A tryptophan sits on a strand of the target, a bacterial mRNA interferase, in a site that combines nonpolar side chains with charged loops. The binder is a nanobody, numbered here sequentially along its chain. All effects on binding are estimated from computed structures, and none has been tested by experiment.

Target sequence: MVDYQWGVFWANLDPARGSEQAGVRPVLVVSVEEVNKVLPVLTVLSLTSLKEGRKIYPVEVFLPASETGLPRDSIAMAYQIRSIAKSRLGEKCGAIVSASLREQIRSAVKLYLDL

Starting nanobody: QVQLVETGGGLVQPGGSLRLSCTASGFTVGDYYMRWVRQAPGKGLEWLSGIRAKSGKPTYADSVKGRFTISRDNAKNTLYLQMNSLQPDDTAVYFCAAQDDVDYSPGYVRFPKSYWGQGTQVTVSS

A model of the two together, with the target as the first chain:
Amino acid sequence: MVDYQWGVFWANLDPARGSEQAGVRPVLVVSVEEVNKVLPVLTVLSLTSLKEGRKIYPVEVFLPASETGLPRDSIAMAYQIRSIAKSRLGEKCGAIVSASLREQIRSAVKLYLDL
Amino acid sequence: QVQLVETGGGLVQPGGSLRLSCTASGFTVGDYYMRWVRQAPGKGLEWLSGIRAKSGKPTYADSVKGRFTISRDNAKNTLYLQMNSLQPDDTAVYFCAAQDDVDYSPGYVRFPKSYWGQGTQVTVSS
């Protein structure tokens, strides 16, 4: 697929260090598509599965499976923002199509990065 | 040998119904995240619906919610998609797909296995 932005892809985040998110997990591409077309890296937010009782903080966004095509209800974590090589990406597993969800993602990133 | 085979496609009038079937061999549908995806002429893949491995909880894209129903029969190792109120925009090749049902709250150490059928054509035309 030519378009990366707002896509969710499986990605291998190993090796990682310390408290970085590690392993194979879905990541949401947030970098702008104009730049994605020309650079060998992308900026992503890591996703985690939603567990019962999990609080969702202002620097996180709830991603319903029904709105995204993801295999599970998920949380995007703005504090796990990371540049990764395109070569780390695997199969696409979802997308953020909703304008409302995209605005929530933008707001969480702005809050986290003091923008 | 792992295989997914879709059947039940065909030509239908607007407003009509079809039921698609996807029979699996080489693995148990109940152990996988099963899903239906379509590709309209000249378009990319569109996810429509999925059913979770253990719980069997269904999910639907907004574009098909209320019109399409995903289900599975573990005894027959078959996934179904009941499609009602079909419109010309539903014309596409419909694919059945399977993926390991993984919990990615902790790290997951390797890519999930994924399997795809060859697709079945659905044409909605007056």

At the start, the binder's CDR3 surrounds that tryptophan, target W10, with Q99, V102, Y104, F111 and P112. Each variant below makes replacements in the binder and is compared with the running best, initially this starting design.

What does T59->S + Q99->Y + F111->H do?

Prediction: The modelled interaction gets weaker. Binder T59 in CDR2 rested on target S66, Q99 on W10, and F111 on target W10, A11, N12, V24 and G90. A more polar histidine may suit that patch poorly, but the variant has no reliable pose and the replacements cannot be separated.

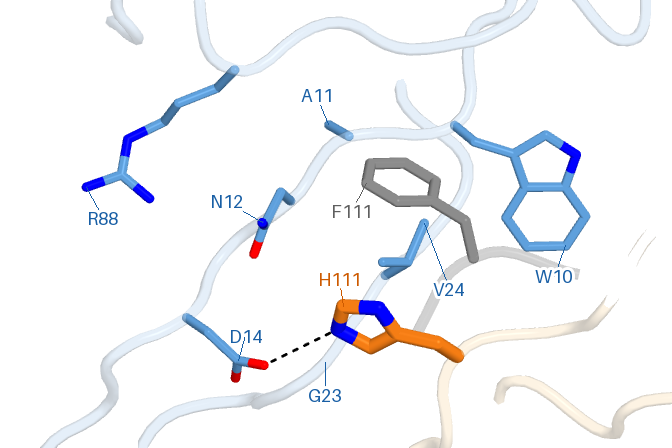
Binder F111->H near target W10, N12 and V24, with the old side chain gray, the new one orange and target residues blue. Throughout, dashed lines are the polar contacts of just the one model drawn; the discussion ignores those that don't recur across predictions.

How does Y33->R + R35->K + D103->S fare?

Prediction: Predicted binding is much weaker, and the new contacts are uncertain. In CDR1, Y33 lay against target P71 and R35 paired with target E91, while D103 in CDR3 formed a salt bridge with target K51. Giving up both the ring and the acid plausibly contributes.

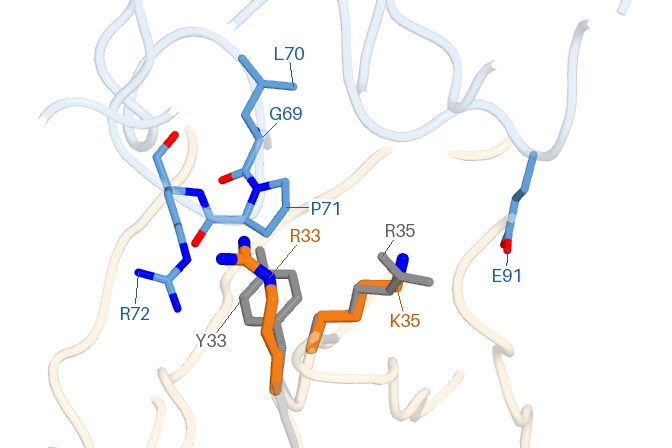
Binder Y33->R + R35->K overlaid on the earlier pose, near target P71, R72 and E91.

What about Y33->D alone?

Prediction: The predicted effect is negative. No dependable pose emerges, but a short, charged aspartate is probably a poor substitute for a ring lying on target P71.

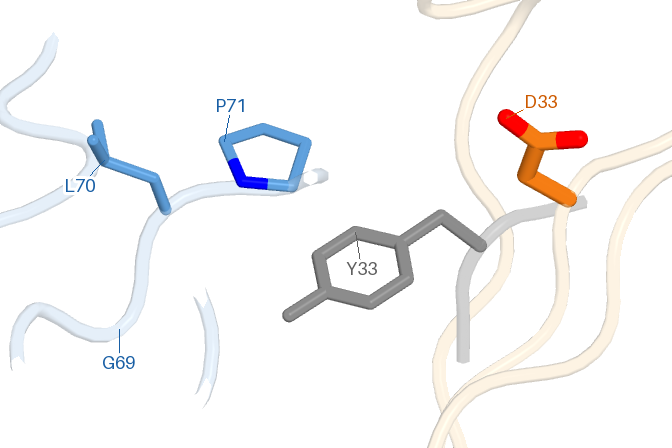
Binder Y33->D beside target G69, L70 and P71.

What follows from Q99->F + G107->D + R110->W in CDR3?

Prediction: This combination is predicted to weaken binding. Binder Q99 contacted target W10, whereas G107 only grazed target A22 and R25, and R110 target V24. Losing glycine's flexibility could disturb the loop, though without a settled pose the cause stays open.

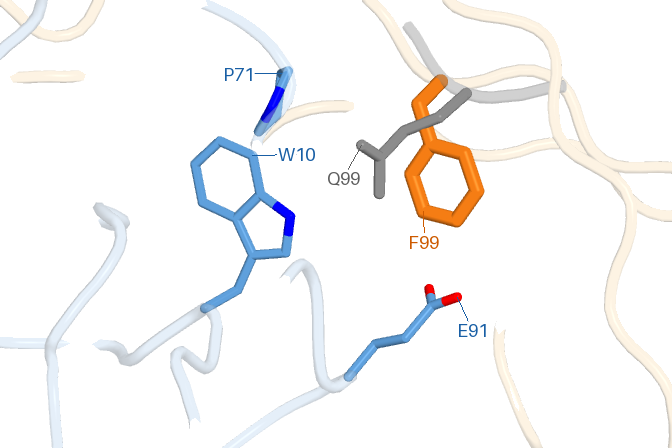
Binder Q99->F near target W10, P71 and E91.

How does Y33->F + Y104->R + F111->L compare?

Prediction: Predicted binding is weaker, with no trustworthy placement. Binder Y104 occupied a pocket formed by target W10, P26, T48, S49 and R72, so arginine would bring positive charge near R72. The loss of the binder's Y33 hydroxyl and F111 ring may also matter.

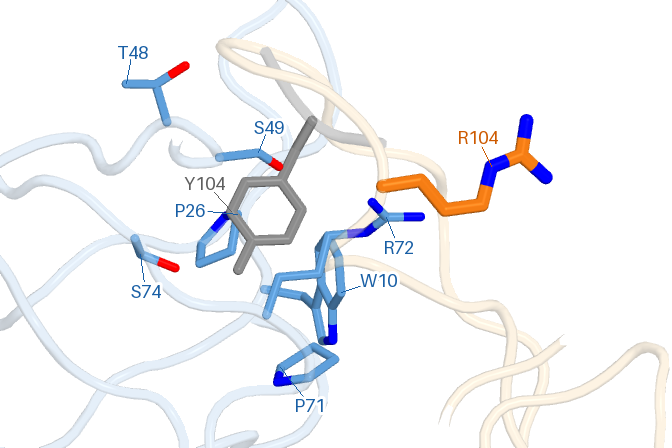
Binder Y104->R overlaid on the earlier pose, among target W10, P26, S49 and R72.

What does R110->W do by itself?

Prediction: The modelled interaction gets weaker, and the pose is unresolved. Binder R110 only brushed target V24, so its contacts do not explain the result.

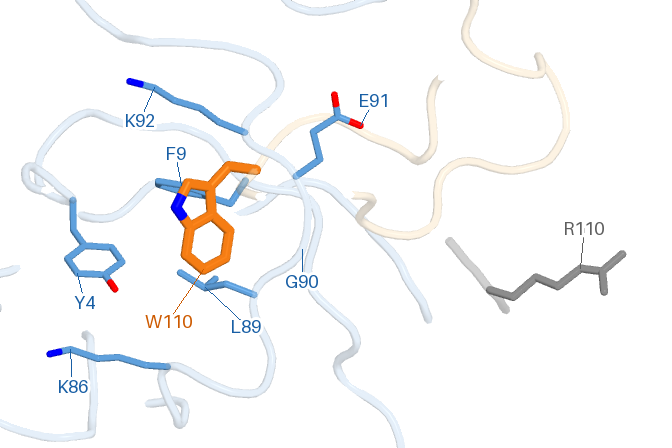
Binder R110->W overlaid on the earlier pose, with target F9, L89 and E91.

What happens with Y104->W?

Prediction: The modelled interaction gets stronger, and this variant becomes the running best. Tryptophan keeps the tyrosine's packing partners and a hydrogen bond to target S74, while adding packing against target R25, L47, L70 and P71. The larger ring seems to fill the pocket more fully, enough to outweigh a lost salt bridge between binder R35 and target E91.

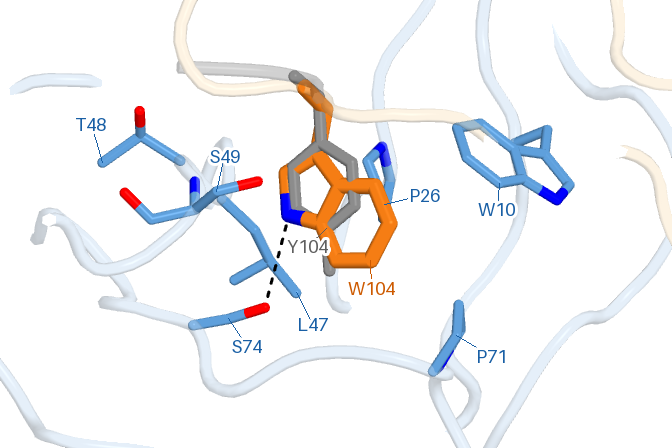
Binder Y104->W among target W10, P26, L47, P71 and S74.

What is the effect of Y33->M + W104->Q + F111->D?

Prediction: The predicted effect is strongly negative. The binder gives up aromatic rings on the target's G69 to P71 loop, in the pocket, and over target W10 and V24. Lost packing is the likely cause, although the variant cannot be placed reliably.

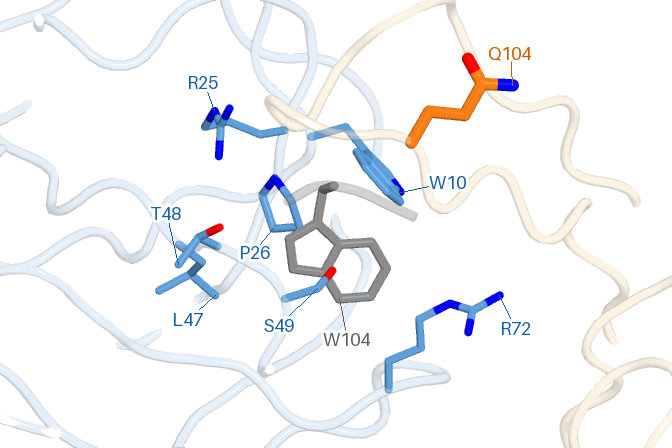
Binder W104->Q overlaid on the earlier pose, near target W10, P26 and R72.

Where does G30->S + V102->I + V109->Y lead?

Prediction: Predicted binding is much stronger, and all three replacements join the running best. Binder I102, like valine, sits against target W10 and makes a backbone hydrogen bond to target R72. Position 30 in CDR1 still has no lasting contact, and 109 still only skims target V24. Binder Q99 gains a hydrogen bond to target E91, while some packing elsewhere is lost. Isoleucine may cover W10 better, but the contacts do not account for so large a gain.

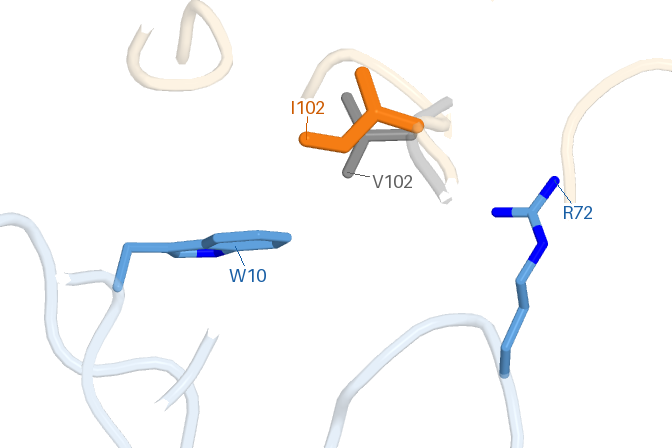
Binder V102->I beside target W10 and R72.

What comes of R52->Q + P106->E + F111->W?

Prediction: The set is predicted to weaken binding. In CDR2, Q52 removes a like charge near target R72 but trades packing on target P71 and R72 for a hydrogen bond to the P71 backbone. Binder E106 stays peripheral, and W111 reaches the same residues as phenylalanine. Hydrogen bonds from binder Q99 to target E91 and from W104 to target S74 disappear, perhaps because CDR3 shifts.

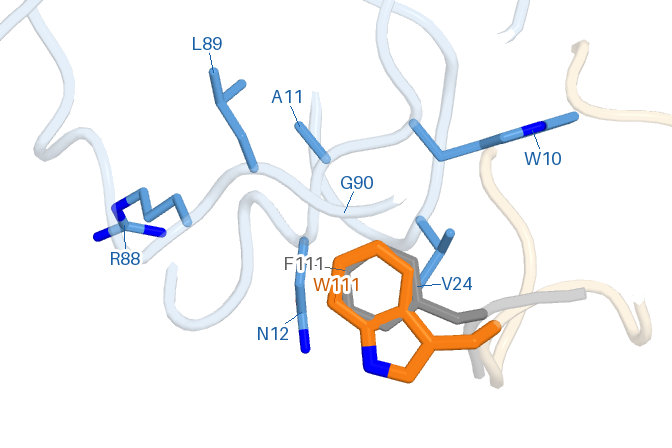
Binder F111->W near target W10, N12, V24 and G90.

How does the design respond to R52->D + P106->Y + P112->Y?

Prediction: The modelled interaction gets much weaker, leaving no credible pose. Binder R52 leaned on target P71 and R72, P106 lightly met target R25, and P112 lay on W10. Exchanging both prolines for bulky tyrosines may loosen CDR3 or crowd the site.

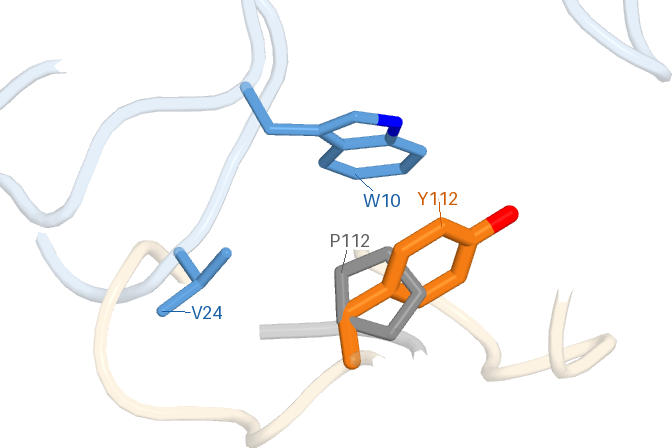
Binder P112->Y overlaid on the earlier pose, beside target W10 and V24.

What does D103->Y + W104->L + S105->T change?

Prediction: Predicted binding is far weaker. Binder D103 bonded to target S49 and K51, W104 filled the pocket, and the S105 backbone bonded to target T48 and S49. The new arrangement is uncertain, but tyrosine cannot keep the salt bridge to K51, and leucine probably leaves pocket space empty.

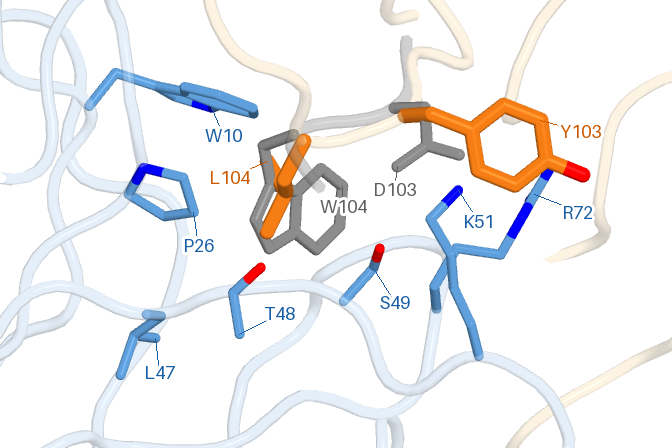
Binder D103->Y + W104->L near target W10, S49, K51 and R72.

What results from S55->D + D100->E + P106->E?

Prediction: The predicted effect is positive, making this the running best. Binder positions 55 in CDR2 and 100 in CDR3 have no persistent contact before or after. Proline 106 grazed target R25, and glutamate grazes A22 and R25. Binder R52 stops packing on target R72, and Q99 loses its bond to target E91, so direct contacts offer no explanation. Longer-range attraction to the target's basic residues is possible, but P106->E also appeared in a losing variant and cannot take the credit.

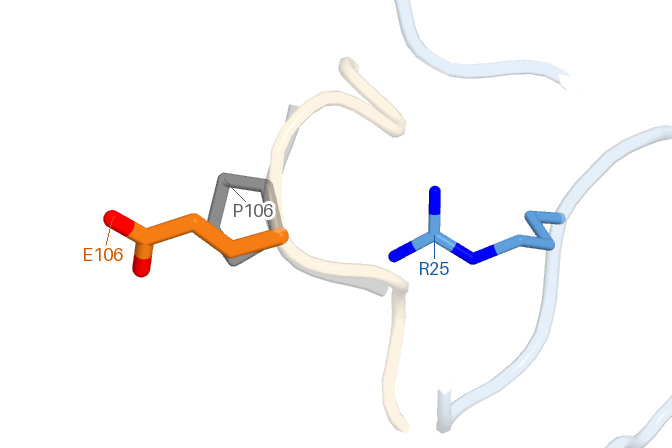
Binder P106->E beside target R25.

What does W104->Y do in this background?

Prediction: The reversal is predicted to weaken binding greatly. Tyrosine still bonds to target S74 and adds a hydrogen bond to the target R72 backbone, but it no longer reaches target L70 and P71. Even a new salt bridge from binder R52 to target D73 fails to compensate, suggesting that the broader ring matters more.

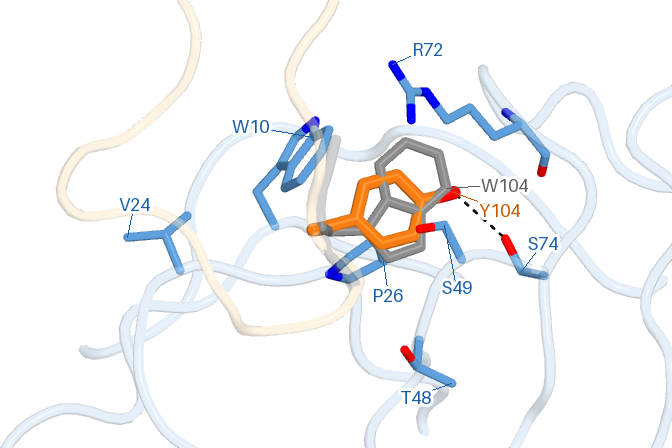
Binder W104->Y among target W10, P26, R72 and S74.

How does Q99->E + W104->Y + Y109->K turn out?

Prediction: The modelled interaction gets far weaker. Binder E99 retains glutamine's hydrogen bond and packing with target W10, and position 109 remains at the edge of target V24. Y104 contacts target P71 this time but loses R25 and L70. Since W104->Y was costly alone, it probably explains much of the decline.

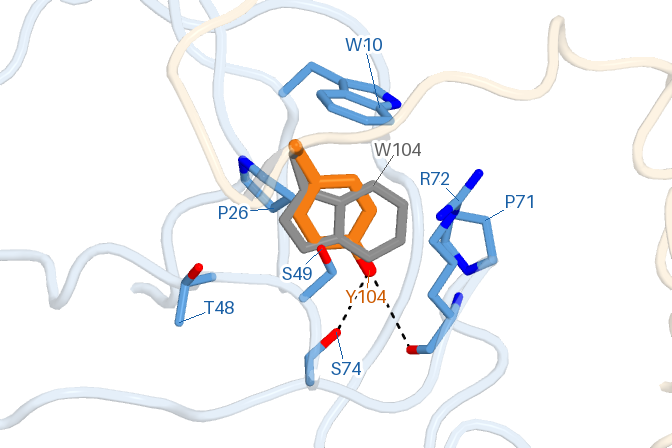
Binder W104->Y near target W10, P71, R72 and S74.

The overall best carries G30->S + S55->D + D100->E + V102->I + Y104->W + P106->E + V109->Y. Its interface is modelled with confidence, and its predicted binding is much stronger than the starting design's.

Final nanobody: QVQLVETGGGLVQPGGSLRLSCTASGFTVSDYYMRWVRQAPGKGLEWLSGIRAKDGKPTYADSVKGRFTISRDNAKNTLYLQMNSLQPDDTAVYFCAAQEDIDWSEGYYRFPKSYWGQGTQVTVSS

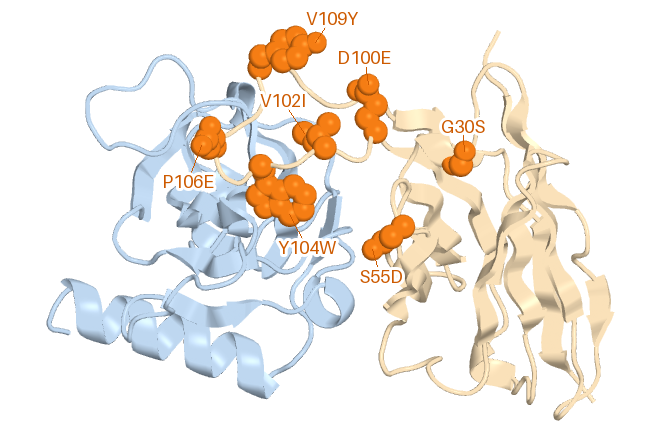
The whole final complex, with the target pale blue, the binder pale orange and side chains that differ from the start as orange spheres.

The predictions favor, most clearly, tryptophan at binder position 104, spanning the pocket from target W10 and P26 to L70 and P71. They also favor keeping Y33 against the target's G69 to P71 loop. In the best model, binder Q99 and the nonpolar I102, F111 and P112 enclose target W10, while the acidic D101 and D103 pair with target R72 and, for D103, K51. Support for these comes from contacts and combined replacements, so it is less direct, as is the case for acids at the rim.

The replacements to avoid on their own evidence are tyrosine at 104, aspartate at 33 and tryptophan at 110. The predictions also disfavor combinations that strip the binder's aromatic rings, remove the acid at 103, or put bulky rings at both 106 and 112.